Engineer: The target is a Tat pathway signal sequence domain protein from Stappiaceae: MRFARHLGVASAAALTLTALLATPVKAAEPKGIGLELNKVATVNGGCLLTFVASNATGAALAAAGFEFVLFSKDGVVDRMTVFDFGALPEGKTVVRQFQIAGAPCEGFGSILVNGPSGCGAAAAAPLCSAPLTASSRTAVSFGR

The starting antibody Fv, with heavy (HC) and light (LC) chains each numbered sequentially, is: VH: QITLKESGPTLVKPTQTLTLTCTVSGFSLGFYNIHWIRQPPGKALEWLGVIFALSKTAYNAAFMSRLTITKDNSKNQVVLTMNNMDPVDTATYYCAREDNQRLALDYWGQGTLVTVSS VL: DIQMTQSPSSLSASVGDRVTITCKASQDIYYALAWYQQKPGKAPKLLIYDASKLHTGVPDRFSGSGYGTDFTFTISSLQPEDIATYFCQQYRGIPWTFGQGTKLEIK

Structure prediction before any mutation:
Amino acid sequence: MRFARHLGVASAAALTLTALLATPVKAAEPKGIGLELNKVATVNGGCLLTFVASNATGAALAAAGFEFVLFSKDGVVDRMTVFDFGALPEGKTVVRQFQIAGAPCEGFGSILVNGPSGCGAAAAAPLCSAPLTASSRTAVSFGR
Amino acid sequence: QITLKESGPTLVKPTQTLTLTCTVSGFSLGFYNIHWIRQPPGKALEWLGVIFALSKTAYNAAFMSRLTITKDNSKNQVVLTMNNMDPVDTATYYCAREDNQRLALDYWGQGTLVTVSS
Amino acid sequence: DIQMTQSPSSLSASVGDRVTITCKASQDIYYALAWYQQKPGKAPKLLIYDASKLHTGVPDRFSGSGYGTDFTFTISSLQPEDIATYFCQQYRGIPWTFGQGTKLEIK
Repeated sequence: MRFARHLGVASAAALTLTALLATPVKAAEPKGIGLELNKVATVNGGCLLTFVASNATGAALAAAGFEFVLFSKDGVVDRMTVFDFGALPEGKTVVRQFQIAGAPCEGFGSILVNGPSGCGAAAAAPLCSAPLTASSRTAVSFGR
Repeated sequence: QITLKESGPTLVKPTQTLTLTCTVSGFSLGFYNIHWIRQPPGKALEWLGVIFALSKTAYNAAFMSRLTITKDNSKNQVVLTMNNMDPVDTATYYCAREDNQRLALDYWGQGTLVTVSS
Repeated sequence: DIQMTQSPSSLSASVGDRVTITCKASQDIYYALAWYQQKPGKAPKLLIYDASKLHTGVPDRFSGSGYGTDFTFTISSLQPEDIATYFCQQYRGIPWTFGQGTKLEIK
């Protein structure tokens, strides 16, 4: 019969070697840019958006802009514009805020990030090739 | 200093194509949306269209069959092309910048009067 | 399309008078309304955005109010240099649309 497992192979020695040497300590951060919509608040008749941005690209980003599409609650495009996050230091997490004029936060249902802007500039190359993730902690969804 | 300036012909014959260039300074076309607006003599402003920072466009349906907006970020230029001009298209043509957050048109060019006549 | 109806079409007033112009949107635009001043032969100049906020460098005799569909523009004490045409404009939805204008004259 083919139950070589019972031969024990003294496989105990082999098992101890493999199990202990498997050092899966690779808690890898995403290698790109993370954008999180952290808070929305109606301020002065507009909607204040608070983003938490992380830069794990391996390079400092001097001017990080992203084109966002804002949708009404009915799913209709309200606006499409670039938000300038400015400098994003390598390996750092920063907070950026943007006031959306013309409507309170309840006027918006979701936000889409189209992608980085300013990619014609030589200094923007790390920004434009990096993976981008988008998430939300709020009732307003935020994605790609 | 932020500026926009329209340039192109001031006289166009009926059926001809109008081409206007908006030259910008003091900001990047990669970060701002640019609108075209016109004003017939003594009449209300008419919104023609917009080119967004990543070069997508939106047009007023009344003009969209003969209107094209393009840009070249490296030249700081936005170009309006309007086919099949008619005397009713006589107007002052403006380019204007949309503020990123307020959306209002915060900077306007001086405008250029285009007369369409035989 | 969102229609903007402006009233009155023309207005004559004396220096020092309080001037009021109204603008009505055909559907809810929340606060997404601007007011422009246009002098003869000149480009429009932004005065007020977000219905009530003064643009940089605009004198505080200009003010705006409103929400939803009904909006008001006020000059608290008319000055000679305020002779112009005034336009409201909505930016809630594309196409962006303008009121027909109010021509303001000094009598």

Analyst: All structures and outcomes here come from comparing computed predictions, with nothing measured.

Engineer: What happens with HC Ala53Lys + LC Asp50Tyr?

Analyst: HC Ala53 grazes target Glu67 and Val82, while LC Asp50 hydrogen-bonds to the backbone of target Gly102. The pair comes out far behind the start in the prediction, with no reliable pose. Either larger side chain might crowd the interface, but their effects can't be separated.

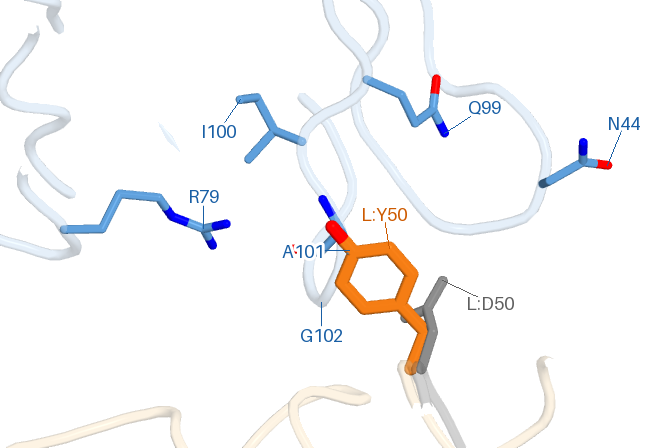
LC Asp50Tyr overlaid on the earlier pose, with the old side chain gray, the new one orange, and target residues including Ala101 and Gly102 blue. Only one of the repeated predictions is pictured each time, with dashes for its possible hydrogen bonds; some don't hold up in repeat predictions, and the text doesn't count them.

Engineer: And HC Gln101Trp?

Analyst: The glutamine hydrogen-bonds to the backbone of target Gln99 and pairs backbone to backbone with target Ala101. Tryptophan comes out behind, and the binder can't be placed confidently. A bulky ring probably can't replace the amide's hydrogen bond.

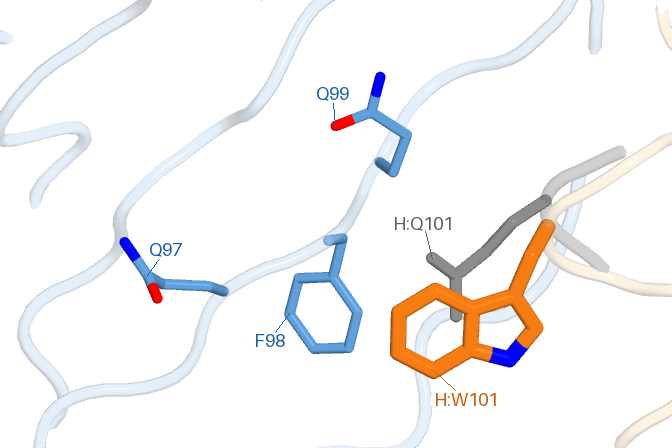
HC Gln101Trp beside target Gln97, Phe98 and Gln99.

Engineer: What about HC Glu98Ser?

Analyst: This glutamate only brushes target Thr81. Serine falls far behind in the prediction, leaving no dependable pose. So light a contact doesn't explain that; the glutamate may support the shape of its loop, CDR-H3.

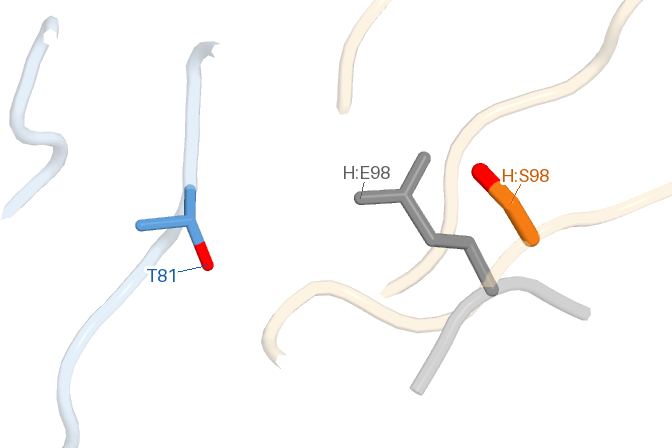
HC Glu98Ser near target Thr81.

Engineer: How does HC Asn33Thr do?

Analyst: The asparagine hydrogen-bonds to the backbone of target Met80. This step comes out behind. Threonine hardly reaches Met80, and the lost bond likely outweighs a new one from LC Arg92 to the backbone of target Gly107.

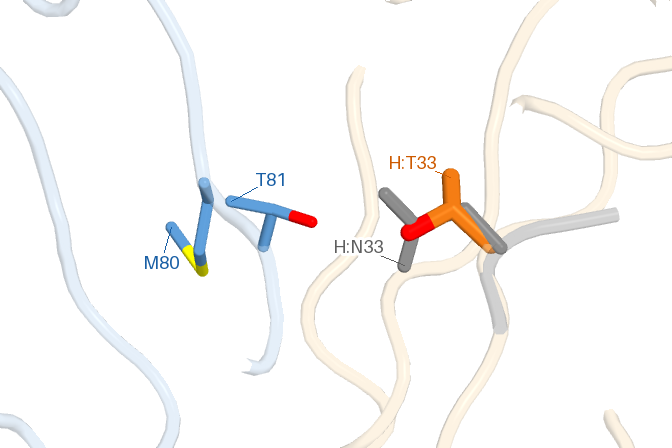
HC Asn33Thr with target Met80 and Thr81.

Engineer: And HC Asn33Phe?

Analyst: It replaces the same partner of target Met80. The prediction puts it far behind, without a trustworthy pose. Both replacements suggest that this spot needs a compact polar group able to reach the target's backbone.

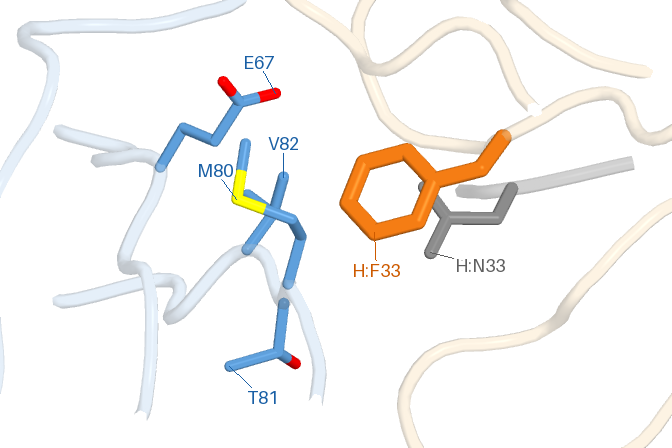
HC Asn33Phe among target Glu67, Met80, Thr81 and Val82.

Engineer: What does LC Tyr31Arg do?

Analyst: The tyrosine rests against target Gly45 and Gly102, sharing a backbone hydrogen bond with the latter. Arginine comes out far ahead and is carried forward in the best design so far. It makes the same contacts, so they don't explain the gain. Positive charge or flexibility may suit these target loops.

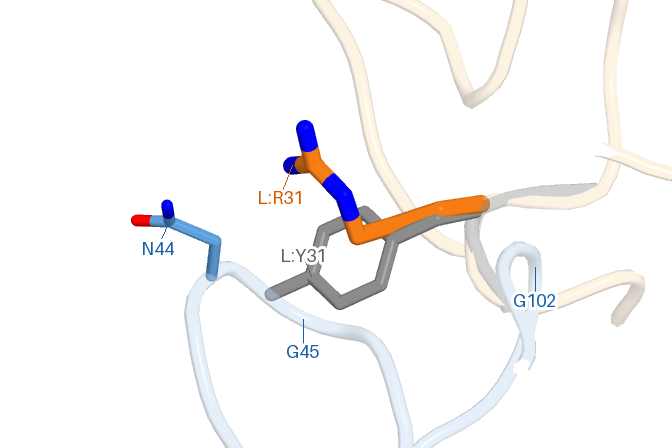
LC Tyr31Arg beside target Asn44, Gly45 and Gly102.

Engineer: How about HC Gly30Tyr?

Analyst: The glycine lightly touches target Val82, Ser117 and Gly118. Tyrosine comes out level with the best design so far and isn't kept. It lies against target Gly118 and Gly120, but extra contact there apparently adds little.

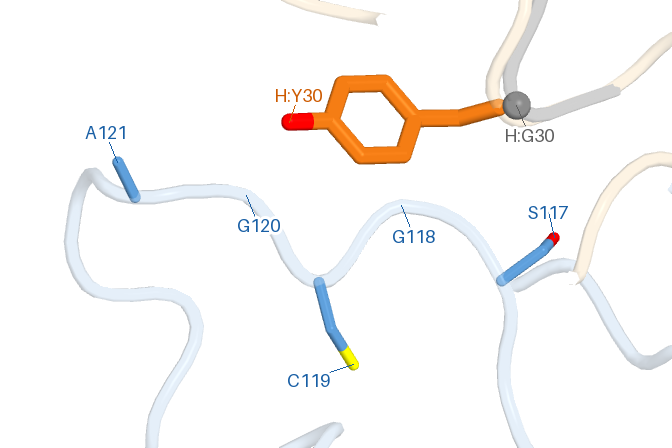
HC Gly30Tyr along target Ser117 through Ala121.

Engineer: And HC Phe31Ile?

Analyst: The ring covers Gly65, Val82 and Asp84 on the target's strands. Isoleucine lands far behind in the prediction. It retains only Val82, and HC Gln101 loses contact with target Phe98, although LC Arg92 gains a bond to the backbone of target Gly107. A branched side chain probably can't cover the surface over a glycine as a flat ring does.

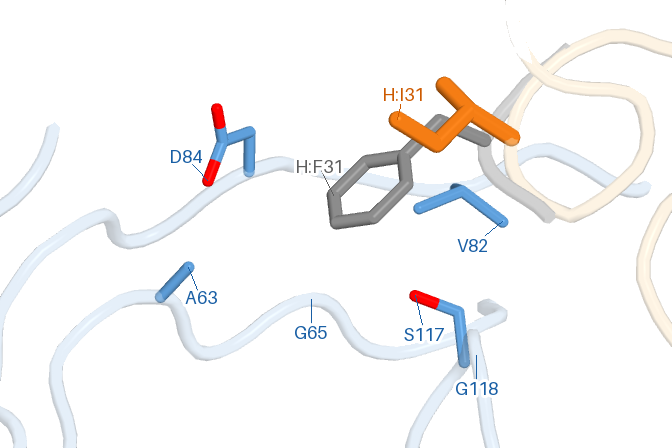
HC Phe31Ile facing target Gly65, Val82 and Asp84.

Engineer: What comes of HC Leu54Ser + LC Ala32His?

Analyst: The leucine sits against target Glu67, Gly115 and Ser117, its backbone bonding to Glu67. The alanine nestles against target Gly102, bonded backbone to backbone. Together the mutations come out far behind, and the pose is uncertain. Lost packing from serine or crowding from histidine could each be responsible.

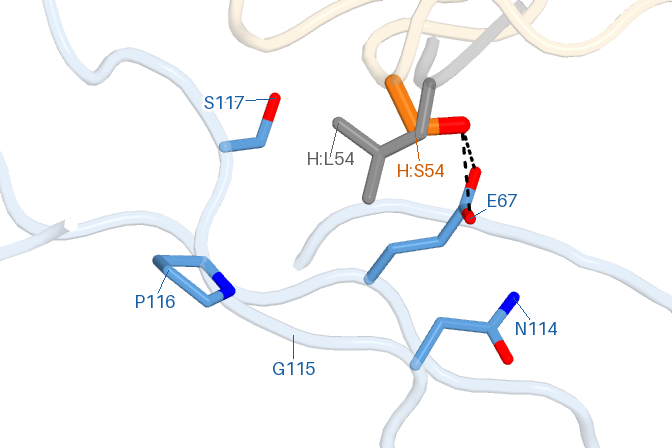
HC Leu54Ser near target Glu67, Gly115 and Ser117.

Engineer: And HC Asp99Glu + LC Tyr91Gln?

Analyst: The aspartate has no consistent target contact, and the tyrosine just skims target Gly102. This pair comes out ahead in the prediction, so both join LC Arg31. Neither new residue touches the target steadily. The benefit may lie in how the binder's loops settle, and neither mutation can be credited alone.

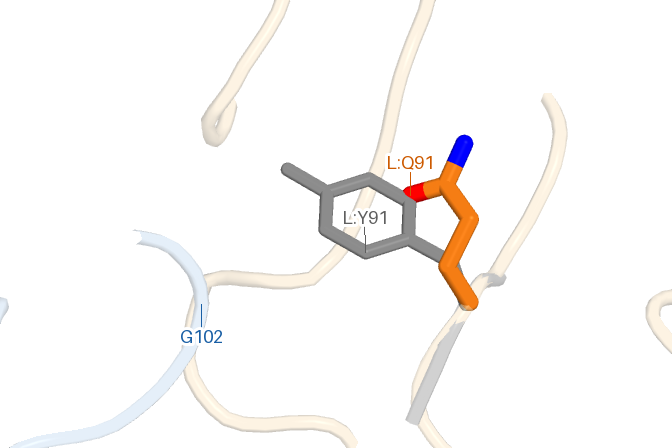
LC Tyr91Gln near target Gly102.

Engineer: What about HC Phe31Ser + LC Asp50Thr?

Analyst: The phenylalanine spans target Gly65, Val82 and Asp84; the aspartate leans on target Ala101 and bonds to the backbone of Gly102. The variant drops far behind, with no convincing pose. Losing the ring is a plausible cause, given the isoleucine result, but the LC mutation may contribute too.

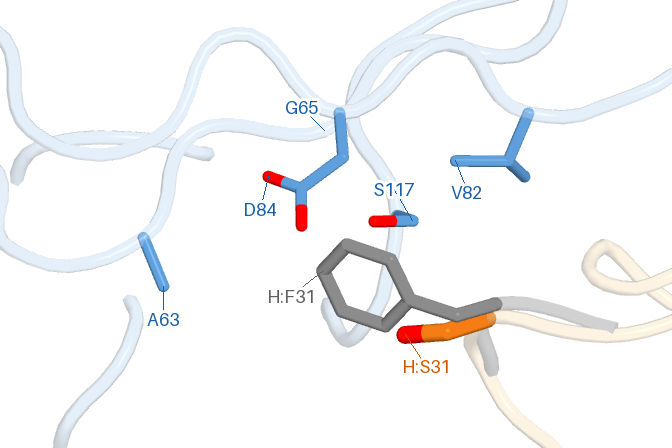
HC Phe31Ser overlaid on the earlier pose, with target Gly65, Val82 and Asp84.

Engineer: How does HC Leu54Tyr + LC Asp50Leu fare?

Analyst: The leucine contacts target Glu67, Asn114, Gly115 and Ser117, and the aspartate again meets target Ala101 and Gly102. In the prediction this step ends far behind, lacking a reliable pose. A leucine side chain can't supply aspartate's hydrogen bond, and tyrosine may be too large, but neither effect is isolated.

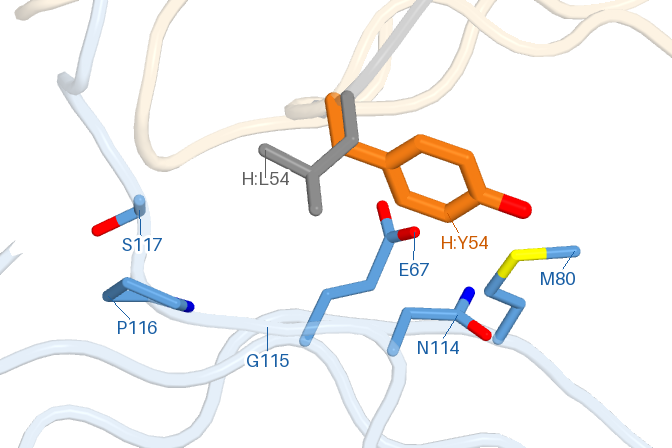
HC Leu54Tyr overlaid on the earlier pose, with target Glu67 and Asn114 through Ser117.

Engineer: And HC Leu103Ile?

Analyst: This leucine lies against target Arg79. Isoleucine comes out about even, so leucine stays. The contact persists, as seems reasonable for a hydrophobic side chain of the same size.

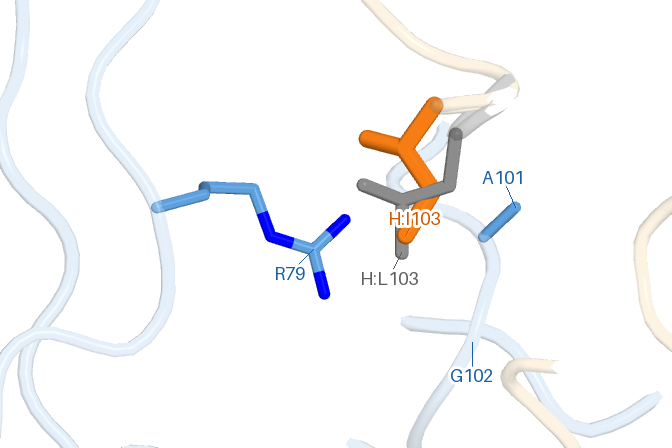
HC Leu103Ile beside target Arg79, Ala101 and Gly102.

Engineer: What happens with HC Phe31Tyr?

Analyst: The ring in question covers target Gly65, Val82 and Asp84. The prediction is essentially a tie, and phenylalanine remains. Tyrosine covers the same residues, while LC Arg92 adds a bond to the backbone of target Gly107. The aromatic face appears to be what counts.

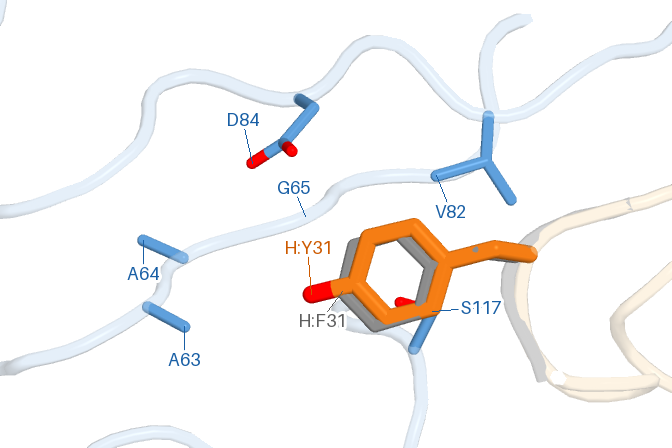
HC Phe31Tyr facing target Gly65, Val82 and Asp84.

Engineer: How about LC Pro95Arg?

Analyst: The proline makes no lasting target contact. Arginine comes out ahead and is kept. It has no steady contact either, but LC Lys53 now hydrogen-bonds to the backbone of target Asn44, and LC Gly93 pairs backbone to backbone with target Asp78. Removing the rigid proline may let its loop, CDR-L3, fit more closely.

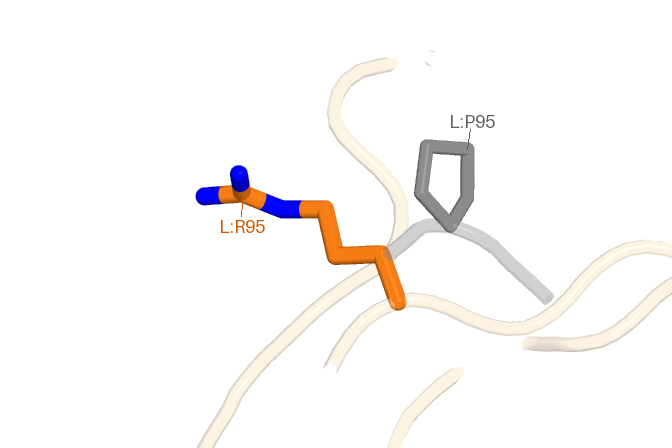
LC Pro95Arg, with no target residue close enough to draw.

Engineer: And HC Leu103Gly?

Analyst: That removes the side chain resting on target Arg79. It comes out roughly level and isn't adopted. Glycine scarcely touches Arg79, but the backbone of HC Gln101 gains a hydrogen bond to that residue. Either this compensates or the leucine contributes little.

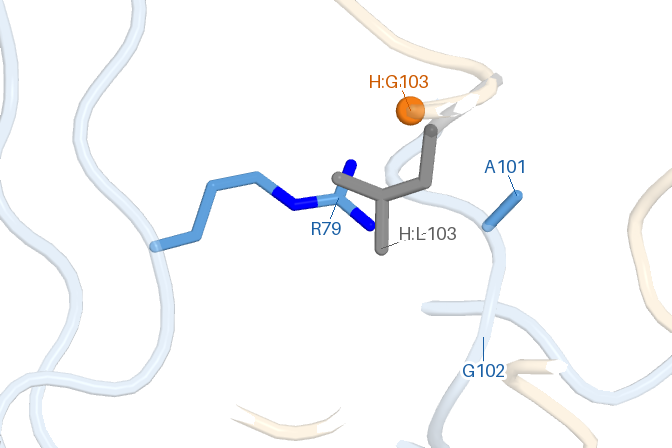
HC Leu103Gly near target Arg79, Ala101 and Gly102.

Engineer: What does LC Arg31Lys do?

Analyst: The arginine touches target Gly45 and Gly102, with a backbone bond to Gly102. Lysine comes out neither ahead nor behind, so arginine stays. Lysine preserves those contacts and bonds to the backbone of target Asn44, while LC Lys53 loses its own bond there. Either long, positive side chain seems to serve.

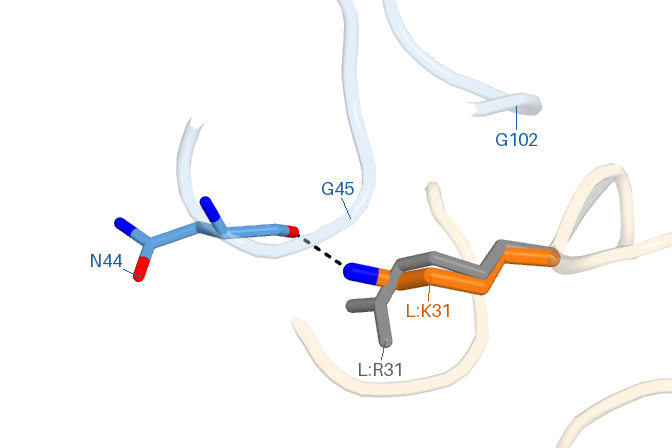
LC Arg31Lys beside target Asn44, Gly45 and Gly102.

Engineer: Which design is best overall?

Analyst: The one carrying HC Asp99Glu + LC Tyr31Arg + LC Tyr91Gln + LC Pro95Arg comes out far ahead of the start, with a confidently predicted interface. Its sequence is: VH: QITLKESGPTLVKPTQTLTLTCTVSGFSLGFYNIHWIRQPPGKALEWLGVIFALSKTAYNAAFMSRLTITKDNSKNQVVLTMNNMDPVDTATYYCAREENQRLALDYWGQGTLVTVSS VL: DIQMTQSPSSLSASVGDRVTITCKASQDIYRALAWYQQKPGKAPKLLIYDASKLHTGVPDRFSGSGYGTDFTFTISSLQPEDIATYFCQQQRGIRWTFGQGTKLEIK

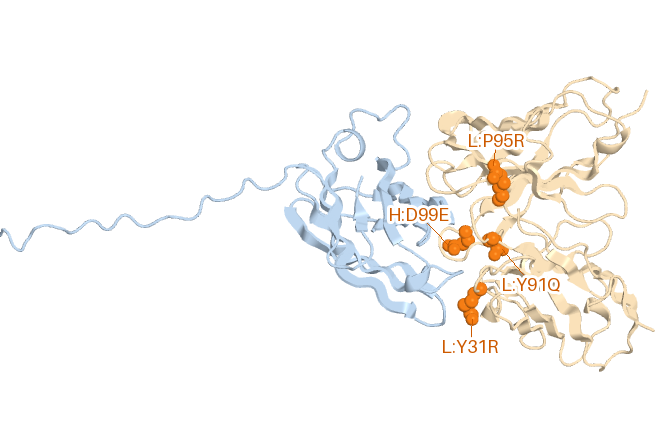
The final complex, with the target pale blue, the binder pale orange, and side chains that differ from the start as orange spheres.

Engineer: What does this target want from a binder?

Analyst: The predictions favor an aromatic ring, phenylalanine or tyrosine, at HC 31 over target Gly65, Val82 and Asp84. They also favor amides that reach the target's backbone: HC Asn33 at Met80 and HC Gln101 at Gln99. Beside target Gly45 and Gly102, they prefer arginine or lysine to tyrosine at LC 31.

HC Ala53 and Leu54 at target Glu67, and LC Ala32 and Asp50 at target Gly102, look worth preserving, though that evidence comes only from paired mutations. The modelled interface also includes HC Phe52 against target Met80, HC Asn100 bonding to target Thr81 and Val82, and a salt bridge from LC Arg92 to target Asp78, all untested by mutation.

Away from direct contact, the predictions favor keeping HC Glu98, combining HC Glu99 with LC Gln91, and placing arginine at LC 95. HC 30 and HC 103 tolerate the changes tried. The things to avoid are losing the HC 31 ring and replacing the amides at HC 33 and HC 101 with bulky aromatics.